An exposed tyrosine, flanked along its helix by a leucine and two arginines, lay near the middle of the binding site on the target, a TetR/AcrR family transcriptional regulator C-terminal domain-containing protein. The binder was a 121-residue nanobody. All structures and outcomes were computed, not measured, with each mutant judged on its predicted interface.

Target sequence: MEQKTDLRILRTYRSLNEAFTGLMEEKRFEDITVGELCERAMIRRTTFYKHFADKYEYFTFYIKEMRESFESSLAPDIAAYHADSYFISMGRELYNFISEHKKFVENMMESNMLSSLLDLLYDLIKRDLTELILDEYRRRGEKPKRADCEMTAAFYSGGLIYTMRWWQESGIDVTEEDFCAALNRLLGPALNGGIPGR

Starting nanobody: EVQLVESGGGLVQPGGSLRLSCAASGRRVYIPLSGWFRQAPGKGRELVASIFSYRDKTYYPDSVEGRFTISRDNAKRMVYLQMNSLRAEDTAVYYCAAASLKGPGDYYEYWGQGTQVTVSS

Modelled complex:
Amino acid sequence: MEQKTDLRILRTYRSLNEAFTGLMEEKRFEDITVGELCERAMIRRTTFYKHFADKYEYFTFYIKEMRESFESSLAPDIAAYHADSYFISMGRELYNFISEHKKFVENMMESNMLSSLLDLLYDLIKRDLTELILDEYRRRGEKPKRADCEMTAAFYSGGLIYTMRWWQESGIDVTEEDFCAALNRLLGPALNGGIPGR
Amino acid sequence: EVQLVESGGGLVQPGGSLRLSCAASGRRVYIPLSGWFRQAPGKGRELVASIFSYRDKTYYPDSVEGRFTISRDNAKRMVYLQMNSLRAEDTAVYYCAAASLKGPGDYYEYWGQGTQVTVSS
Repeated sequence: MEQKTDLRILRTYRSLNEAFTGLMEEKRFEDITVGELCERAMIRRTTFYKHFADKYEYFTFYIKEMRESFESSLAPDIAAYHADSYFISMGRELYNFISEHKKFVENMMESNMLSSLLDLLYDLIKRDLTELILDEYRRRGEKPKRADCEMTAAFYSGGLIYTMRWWQESGIDVTEEDFCAALNRLLGPALNGGIPGR
Repeated sequence: EVQLVESGGGLVQPGGSLRLSCAASGRRVYIPLSGWFRQAPGKGRELVASIFSYRDKTYYPDSVEGRFTISRDNAKRMVYLQMNSLRAEDTAVYYCAAASLKGPGDYYEYWGQGTQVTVSS
């Protein structure tokens, strides 16, 4: 009884997320209505409003779930990466996502919630890079200031996110290999805790 | 793959309390729903608590409402079950479980091996 209720809610989330993803392939966020989202998801509006006050609260939920899904997909075990390999891997996964989901990305790039998406991706990458840089120092028995590690992570996270935005907006046609090679040339010792690249 | 490991089971007197812990390890898979199930000998497996990652919404069957509390610590990848006012009928193997958005949404996909809780005089 309670188990069926829980799984019904999970299916509701899945249906909304699938519907929203499909609608974002068709139009910008501001052009999507709650009614349209519910119709596509085959869910009553009353069911939607039990979980979310409006489409903006739903969007926040969707982005948090996308962020966690990205974490699993892009860096499935953060302990298996160093900050420099994480940076290149994240760049590669973002390149592939943009290349494989062109309509979604185009409509998201023109949406009024783009900055919210970029902020969440920035926060994810910065958090992961900070911990990876700290781990590099800890493996050497060093006690770095967390703020210095955070500053380095913020620089690289911001740089990556806005390089991806620039690339998408520019329309420059570049291969995955050349894109990743360019990112690799941007690596510096600070990302490896002051140790030259691996 | 996600691995779930329960701990904290044991023998307790009626009216007593136990706190079960579930540690997630291995690959970070997005887990929007976590739960605790129990199975008494000769009976089916039943849900006793569940929690959604979004806003920590919780659900309990009537049999444990007010006595059991599920909680989680996302940073530590932990899910907990606080069991108070335990009764003999709470004797069971307790399982931690999780459900992702990757599956069909009809069942919990990940399960621990279980921890025994025994309530007896």

Numbering ran sequentially along each chain, not by an antibody scheme. In the starting design, which served as the first lead, CDR1 reached from target D6 and L10 to E65 and S72. CDR2 covered target I9, Y13 and F61, while CDR3 met target L7, R11 and R14.

## Mutant 1: P32Y and R55H

With P32Y and R55H, the binder was predicted to grip the target more loosely than the starting design. Binder P32 had rested on target L10, and binder R55 had formed a salt bridge with target E57. Histidine, shorter and mostly neutral, may have lost that pairing, but the mutant could not be placed reliably.

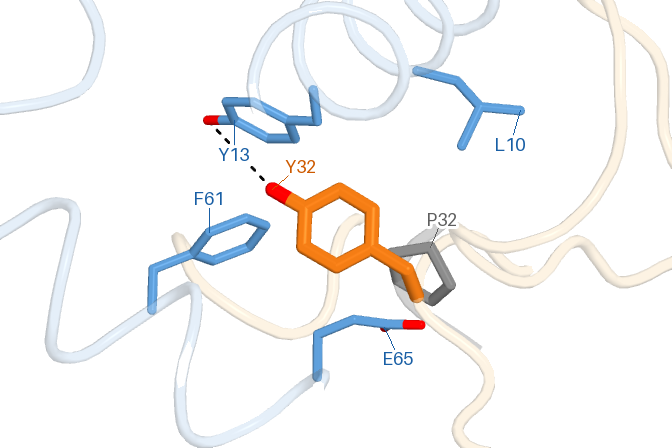
P32Y is shown with the old side chain in gray, the new in orange, and target L10, Y13, F61 and E65 in blue. Each close-up shows one of several predicted models, with close polar atoms joined by dashes; the text follows the consensus of the predictions, so the two can differ.

## Mutant 2: G103W and Y108W

Modelling G103W and Y108W suggested far poorer binding. In CDR3, the G103 backbone had hydrogen-bonded to target R14, and Y108 had leaned on target L7. Two bulky indoles may have crowded the loop, although no dependable pose emerged to show it.

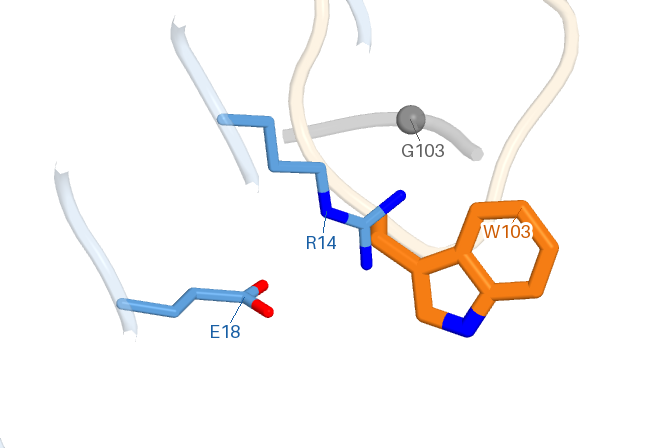
G103W is overlaid on the earlier pose beside target R14 and E18.

## Mutant 3: Y30H and G103Q

After Y30H and G103Q, the predicted interface was more stable, and this mutant became the current lead. In CDR1, histidine retained the tyrosine's contacts with target E65, E68 and S72, while binder Q103 kept the backbone bond to target R14. Binder L33 gained target L10, but a few contacts elsewhere disappeared, leaving the improvement without a clear explanation.

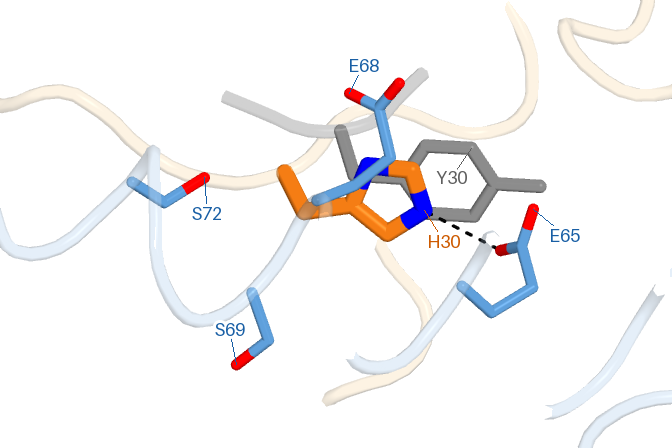
Y30H is shown with target E65, E68, S69 and S72.

## Mutant 4: R28T and R55K

Placed in the current lead, R28T and R55K shifted predicted binding favorably, and both were carried forward. Binder position 28 only grazed the target near S72 with either side chain. In CDR2, lysine preserved the positive charge and the salt bridge to target E57, and framework F37 regained target Q3. Neither substitution could be credited alone.

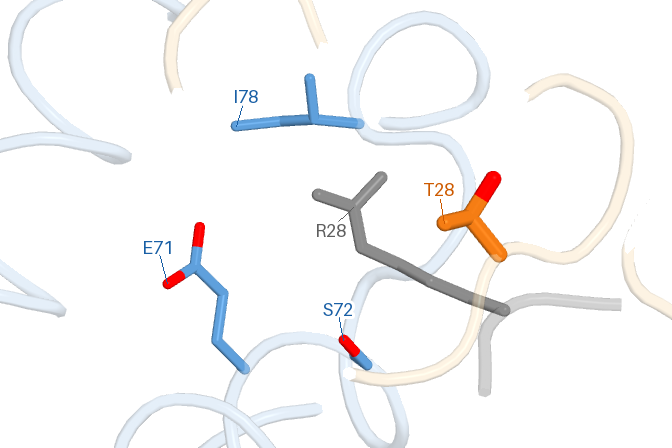
R28T is shown with target E71, S72 and I78.

## Mutant 5: Y54W and Y59L

Once Y54W and Y59L were made, the binder was expected to grip more tightly, and both joined the current lead. Binder Y54 had touched target F52 and F61 and hydrogen-bonded to E57. Tryptophan gave up that bond but lay against all three, plus target T60 and K64, suggesting that a broader ring suited this patch. Leucine at binder 59 kept target T5 and exchanged I9 for D6.

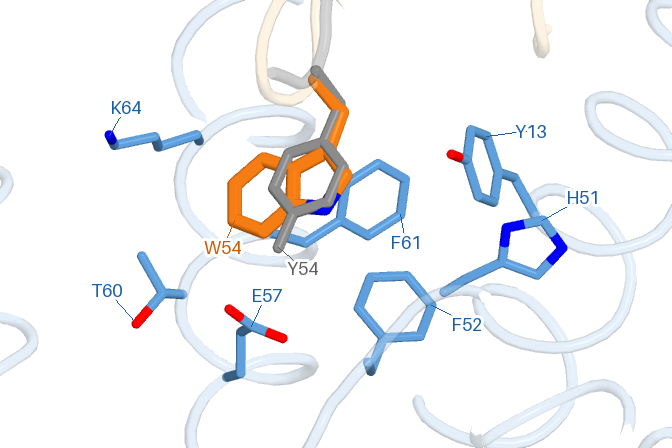
Y54W is shown among target F52, E57, T60, F61 and K64.

## Mutant 6: S50N and P104Y

Scoring S50N and P104Y predicted much poorer binding. Asparagine kept the CDR2 serine's hydrogen bond to target D6, and binder position 104 still only brushed target R14. Binder L59 lost target T5, and binder Q103 lost its backbone bond to target R14, modest changes that did not fully explain so large a decline.

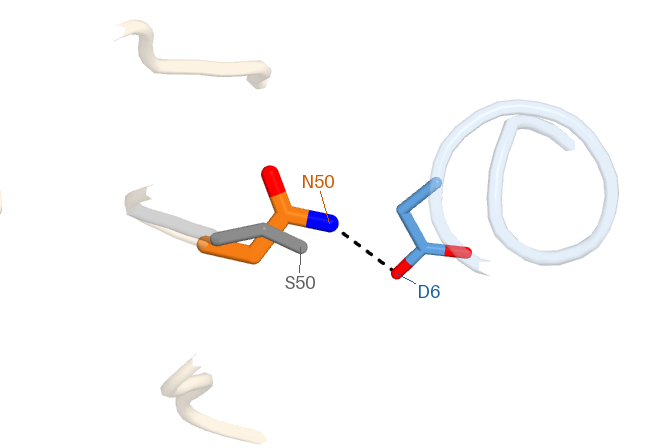
S50N is shown beside target D6.

## Mutant 7: L101V and P104F

The modelled interface after L101V and P104F was less stable. Binder L101 had spanned target L10, Y13, R14 and E65, whereas valine touched only R14 and lost the backbone bond to it. Phenylalanine at binder 104 remained peripheral, so valine's shorter reach seemed the likelier cause.

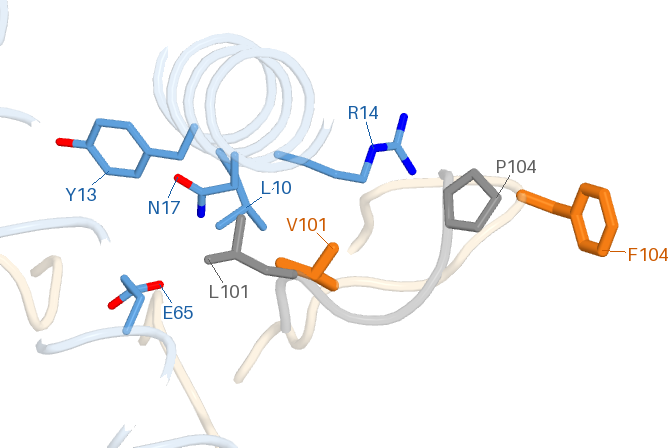
L101V and P104F are shown with target L10, Y13, R14, N17 and E65.

## Mutant 8: P32F and L59I

P32F and L59I left predicted binding about where it was, and neither was kept. Binder F32 extended beyond target L10 to Y13 and F61, while isoleucine matched the leucine's contacts. The gains may have been offset because binder F52 lost target L10 and Y13, and binder S50 lost its bond to target D6.

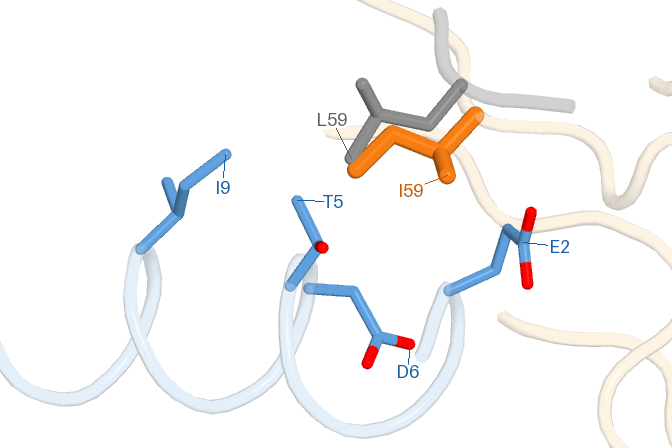
L59I is shown with target E2, T5, D6 and I9.

## Mutant 9: T28G and P32I

With T28G and P32I, the binder was predicted to hold about as tightly as the current lead, which was retained. Binder position 28 stayed marginal, and I32 traded target L10 for Y13, F61 and E65. New contacts again came with losses, including the hydrogen bonds from binder S50 to target D6 and from binder L101 to target R14.

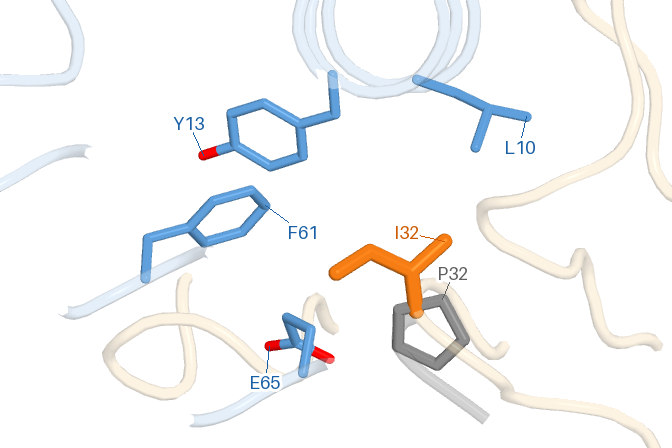
P32I is shown with target L10, Y13, F61 and E65.

## Mutant 10: L33E and L101I

Calculations on L33E and L101I suggested far poorer binding. Binder L33 had lain against target D6 and L10, where glutamate would put a negative charge beside an acid and a nonpolar side chain. Isoleucine's branching might also have disturbed the broad contacts of binder L101. Without a trustworthy pose, both explanations remained inferences.

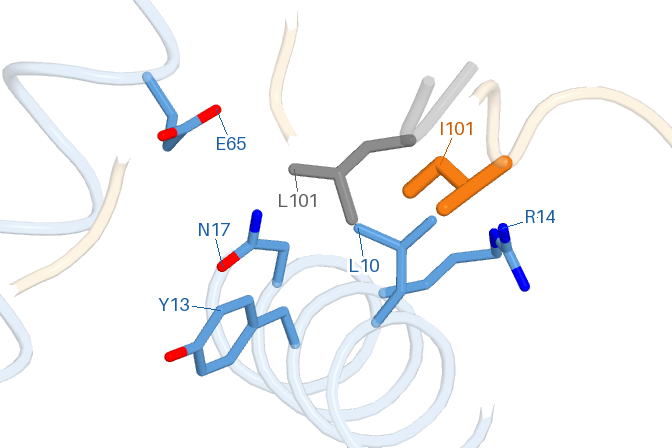
L101I is overlaid on the earlier pose near target L10, Y13, R14 and E65.

## Mutant 11: F52Y and A99G

After F52Y and A99G, the computed interface was much less stable. Binder F52 had covered target D6, I9, L10 and Y13. In a shifted pose, tyrosine left the first two, reached target F61 and hydrogen-bonded to E65, while glycine lost the alanine's faint contact with target L10. The added hydroxyl or a more flexible CDR3 could have driven the shift.

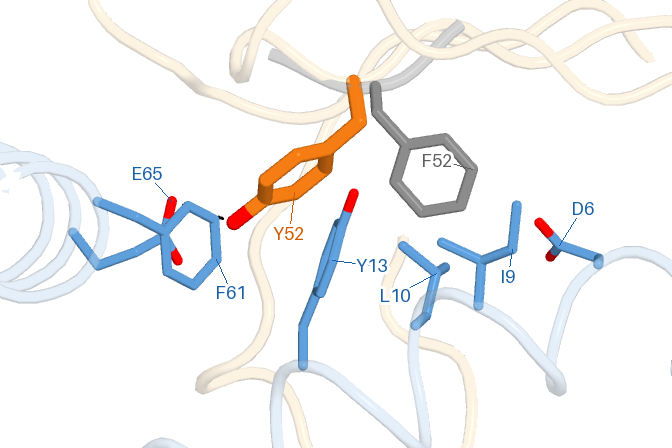
F52Y is shown with target D6, I9, L10, Y13, F61 and E65.

## Mutant 12: H30N and S50K

In the current lead, H30N and S50K shifted predicted binding sharply for the worse. Binder H30 had hydrogen-bonded to target E65 and E68, and binder S50 to target D6. The mutant's placement was uncertain, but lysine may have been too long for the serine's space despite its complementary charge, and asparagine offered less packing surface than histidine.

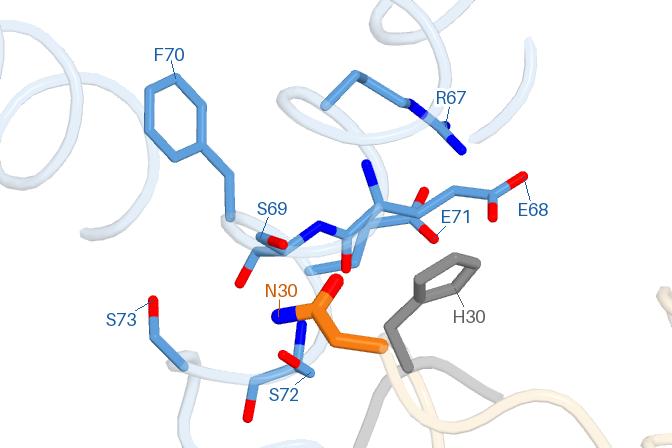
H30N is overlaid on the earlier pose near target E68, S69 and S72.

## Mutant 13: S50K and D106F

Once S50K and D106F were made, the expected grip was far looser. In CDR3, D106 had formed salt bridges with target R11 and R14, which phenylalanine could not replace. Lysine again replaced the small side chain facing target D6. No reliable pose was found, and the two effects could not be separated.

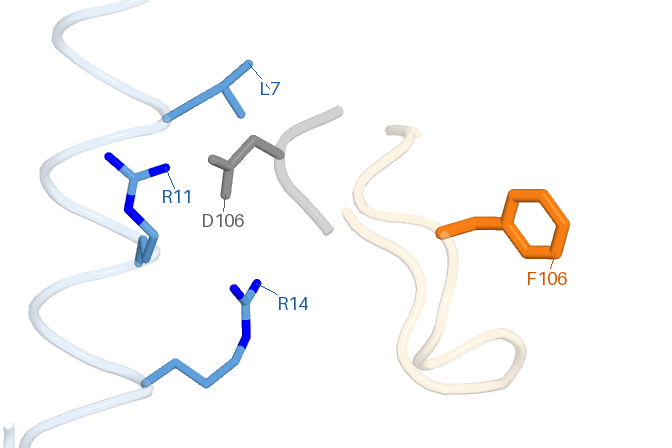
D106F is overlaid on the earlier pose near target L7, R11 and R14.

## Mutant 14: W54T and P104E

Modelling W54T and P104E pointed to poorer binding. Threonine kept target F61 and K64 and bonded to E65, but lost target F52, E57 and T60, probably through its smaller size. Binder E104 scarcely reached target R14 despite the opposite charge, and binder L101 lost much of its contact.

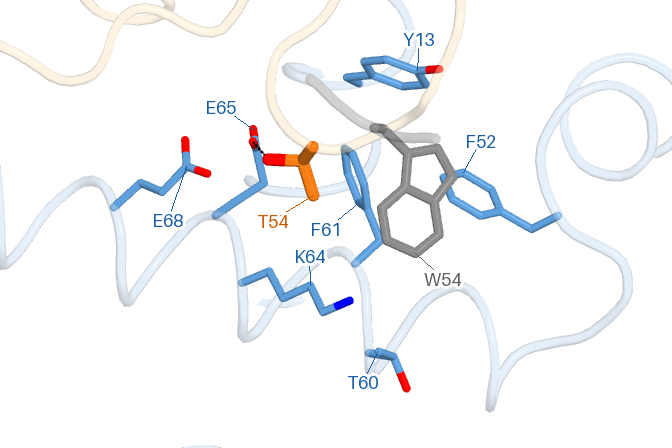
W54T is shown with target F52, T60, F61, K64 and E65.

## Mutant 15: P32T and Y108E

The predicted interface after P32T and Y108E was far less stable. Binder Y108 had lain against target D6 and L7 and hydrogen-bonded to D6, whereas glutamate made no lasting contact, perhaps repelled by that aspartate. Threonine at binder 32 met target E65 instead of L10, the pose moved, and binder L33 and S50 both lost target D6.

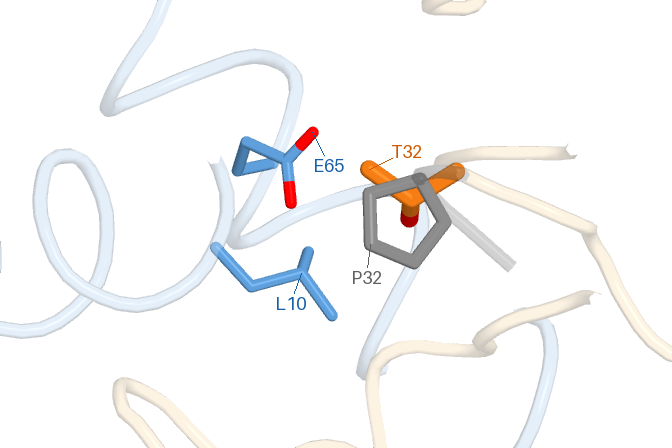
P32T is shown with target L10 and E65.

## Mutant 16: S50D and W54M

S50D and W54M produced a large unfavorable shift in computed binding. Aspartate at binder 50 would face the like charge of target D6, and methionine lacked the flat ring that had covered target F52 and F61. Either could have contributed, but the model gave no convincing arrangement.

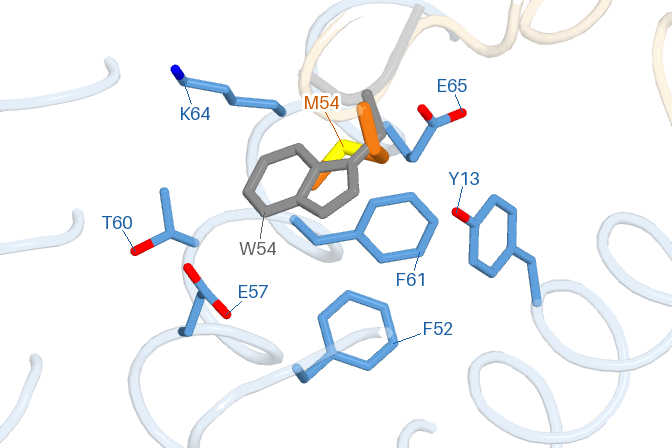
W54M is overlaid on the earlier pose near target F52, E57, T60, F61 and K64.

## Mutant 17: F52K and D106N

With F52K and D106N, the binder was predicted to grip far more loosely. Lysine introduced a charge where binder F52 had met target I9, L10 and Y13, while asparagine removed the charge that had paired with target R11 and R14. Both were plausible liabilities, although the pose remained unresolved.

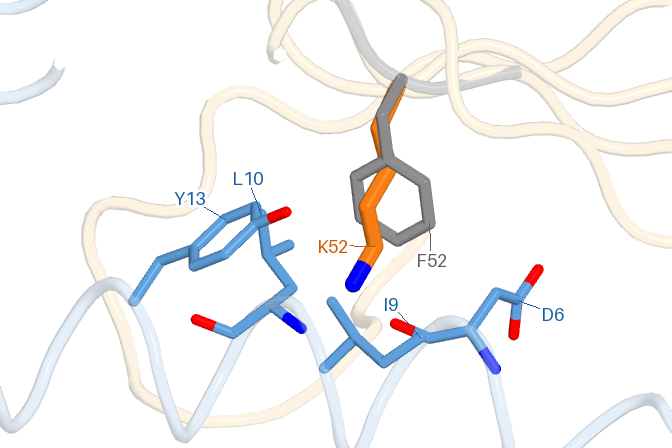
F52K is overlaid on the earlier pose near target D6, I9, L10 and Y13.

## What the predictions favored

The best design was mutant 5, carrying R28T, Y30H, Y54W, R55K, Y59L and G103Q. Its predicted binding was far better than that of the starting design, and its interface was modelled with moderate confidence.

Final nanobody: EVQLVESGGGLVQPGGSLRLSCAASGRTVHIPLSGWFRQAPGKGRELVASIFSWKDKTLYPDSVEGRFTISRDNAKRMVYLQMNSLRAEDTAVYYCAAASLKQPGDYYEYWGQGTQVTVSS

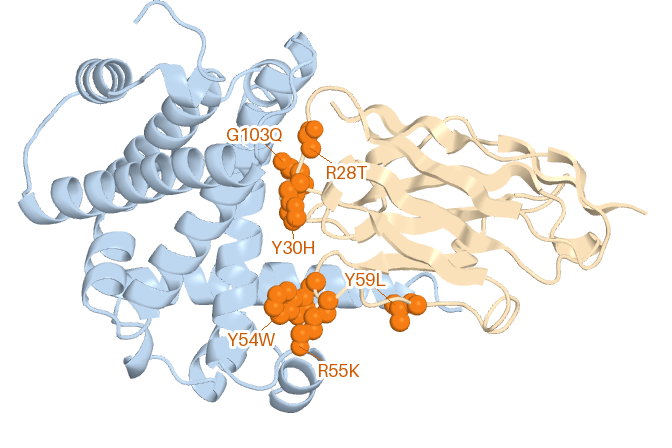
The final complex is shown with the target in pale blue, the binder in pale orange, and side chains that differ from the start as orange spheres.

Because substitutions came in pairs, preferences at single positions were inferred. The predictions favored a nonpolar core, with binder L33, F52 and L101 around target L10, and a broad aromatic at binder 54 against target F52 and F61. Around it they favored complementary polar groups: histidine at binder 30 for target E65 and E68, a positive charge at binder 55 for target E57, and an acid at binder 106 for target R11 and R14, supported by CDR3 backbone bonds to R14. Target D6 was best served by neutral hydrogen-bond donors, a small serine at binder 50 and tyrosine at 108.

Binder positions 28 and 59 tolerated some variation, and 32 accepted phenylalanine or isoleucine without net gain. The predictions disfavored mutants that put acids near target D6, enlarged binder 50, added polarity at binder 52, shrank binder 54 or 101, replaced binder P104, or removed the charge of binder D106.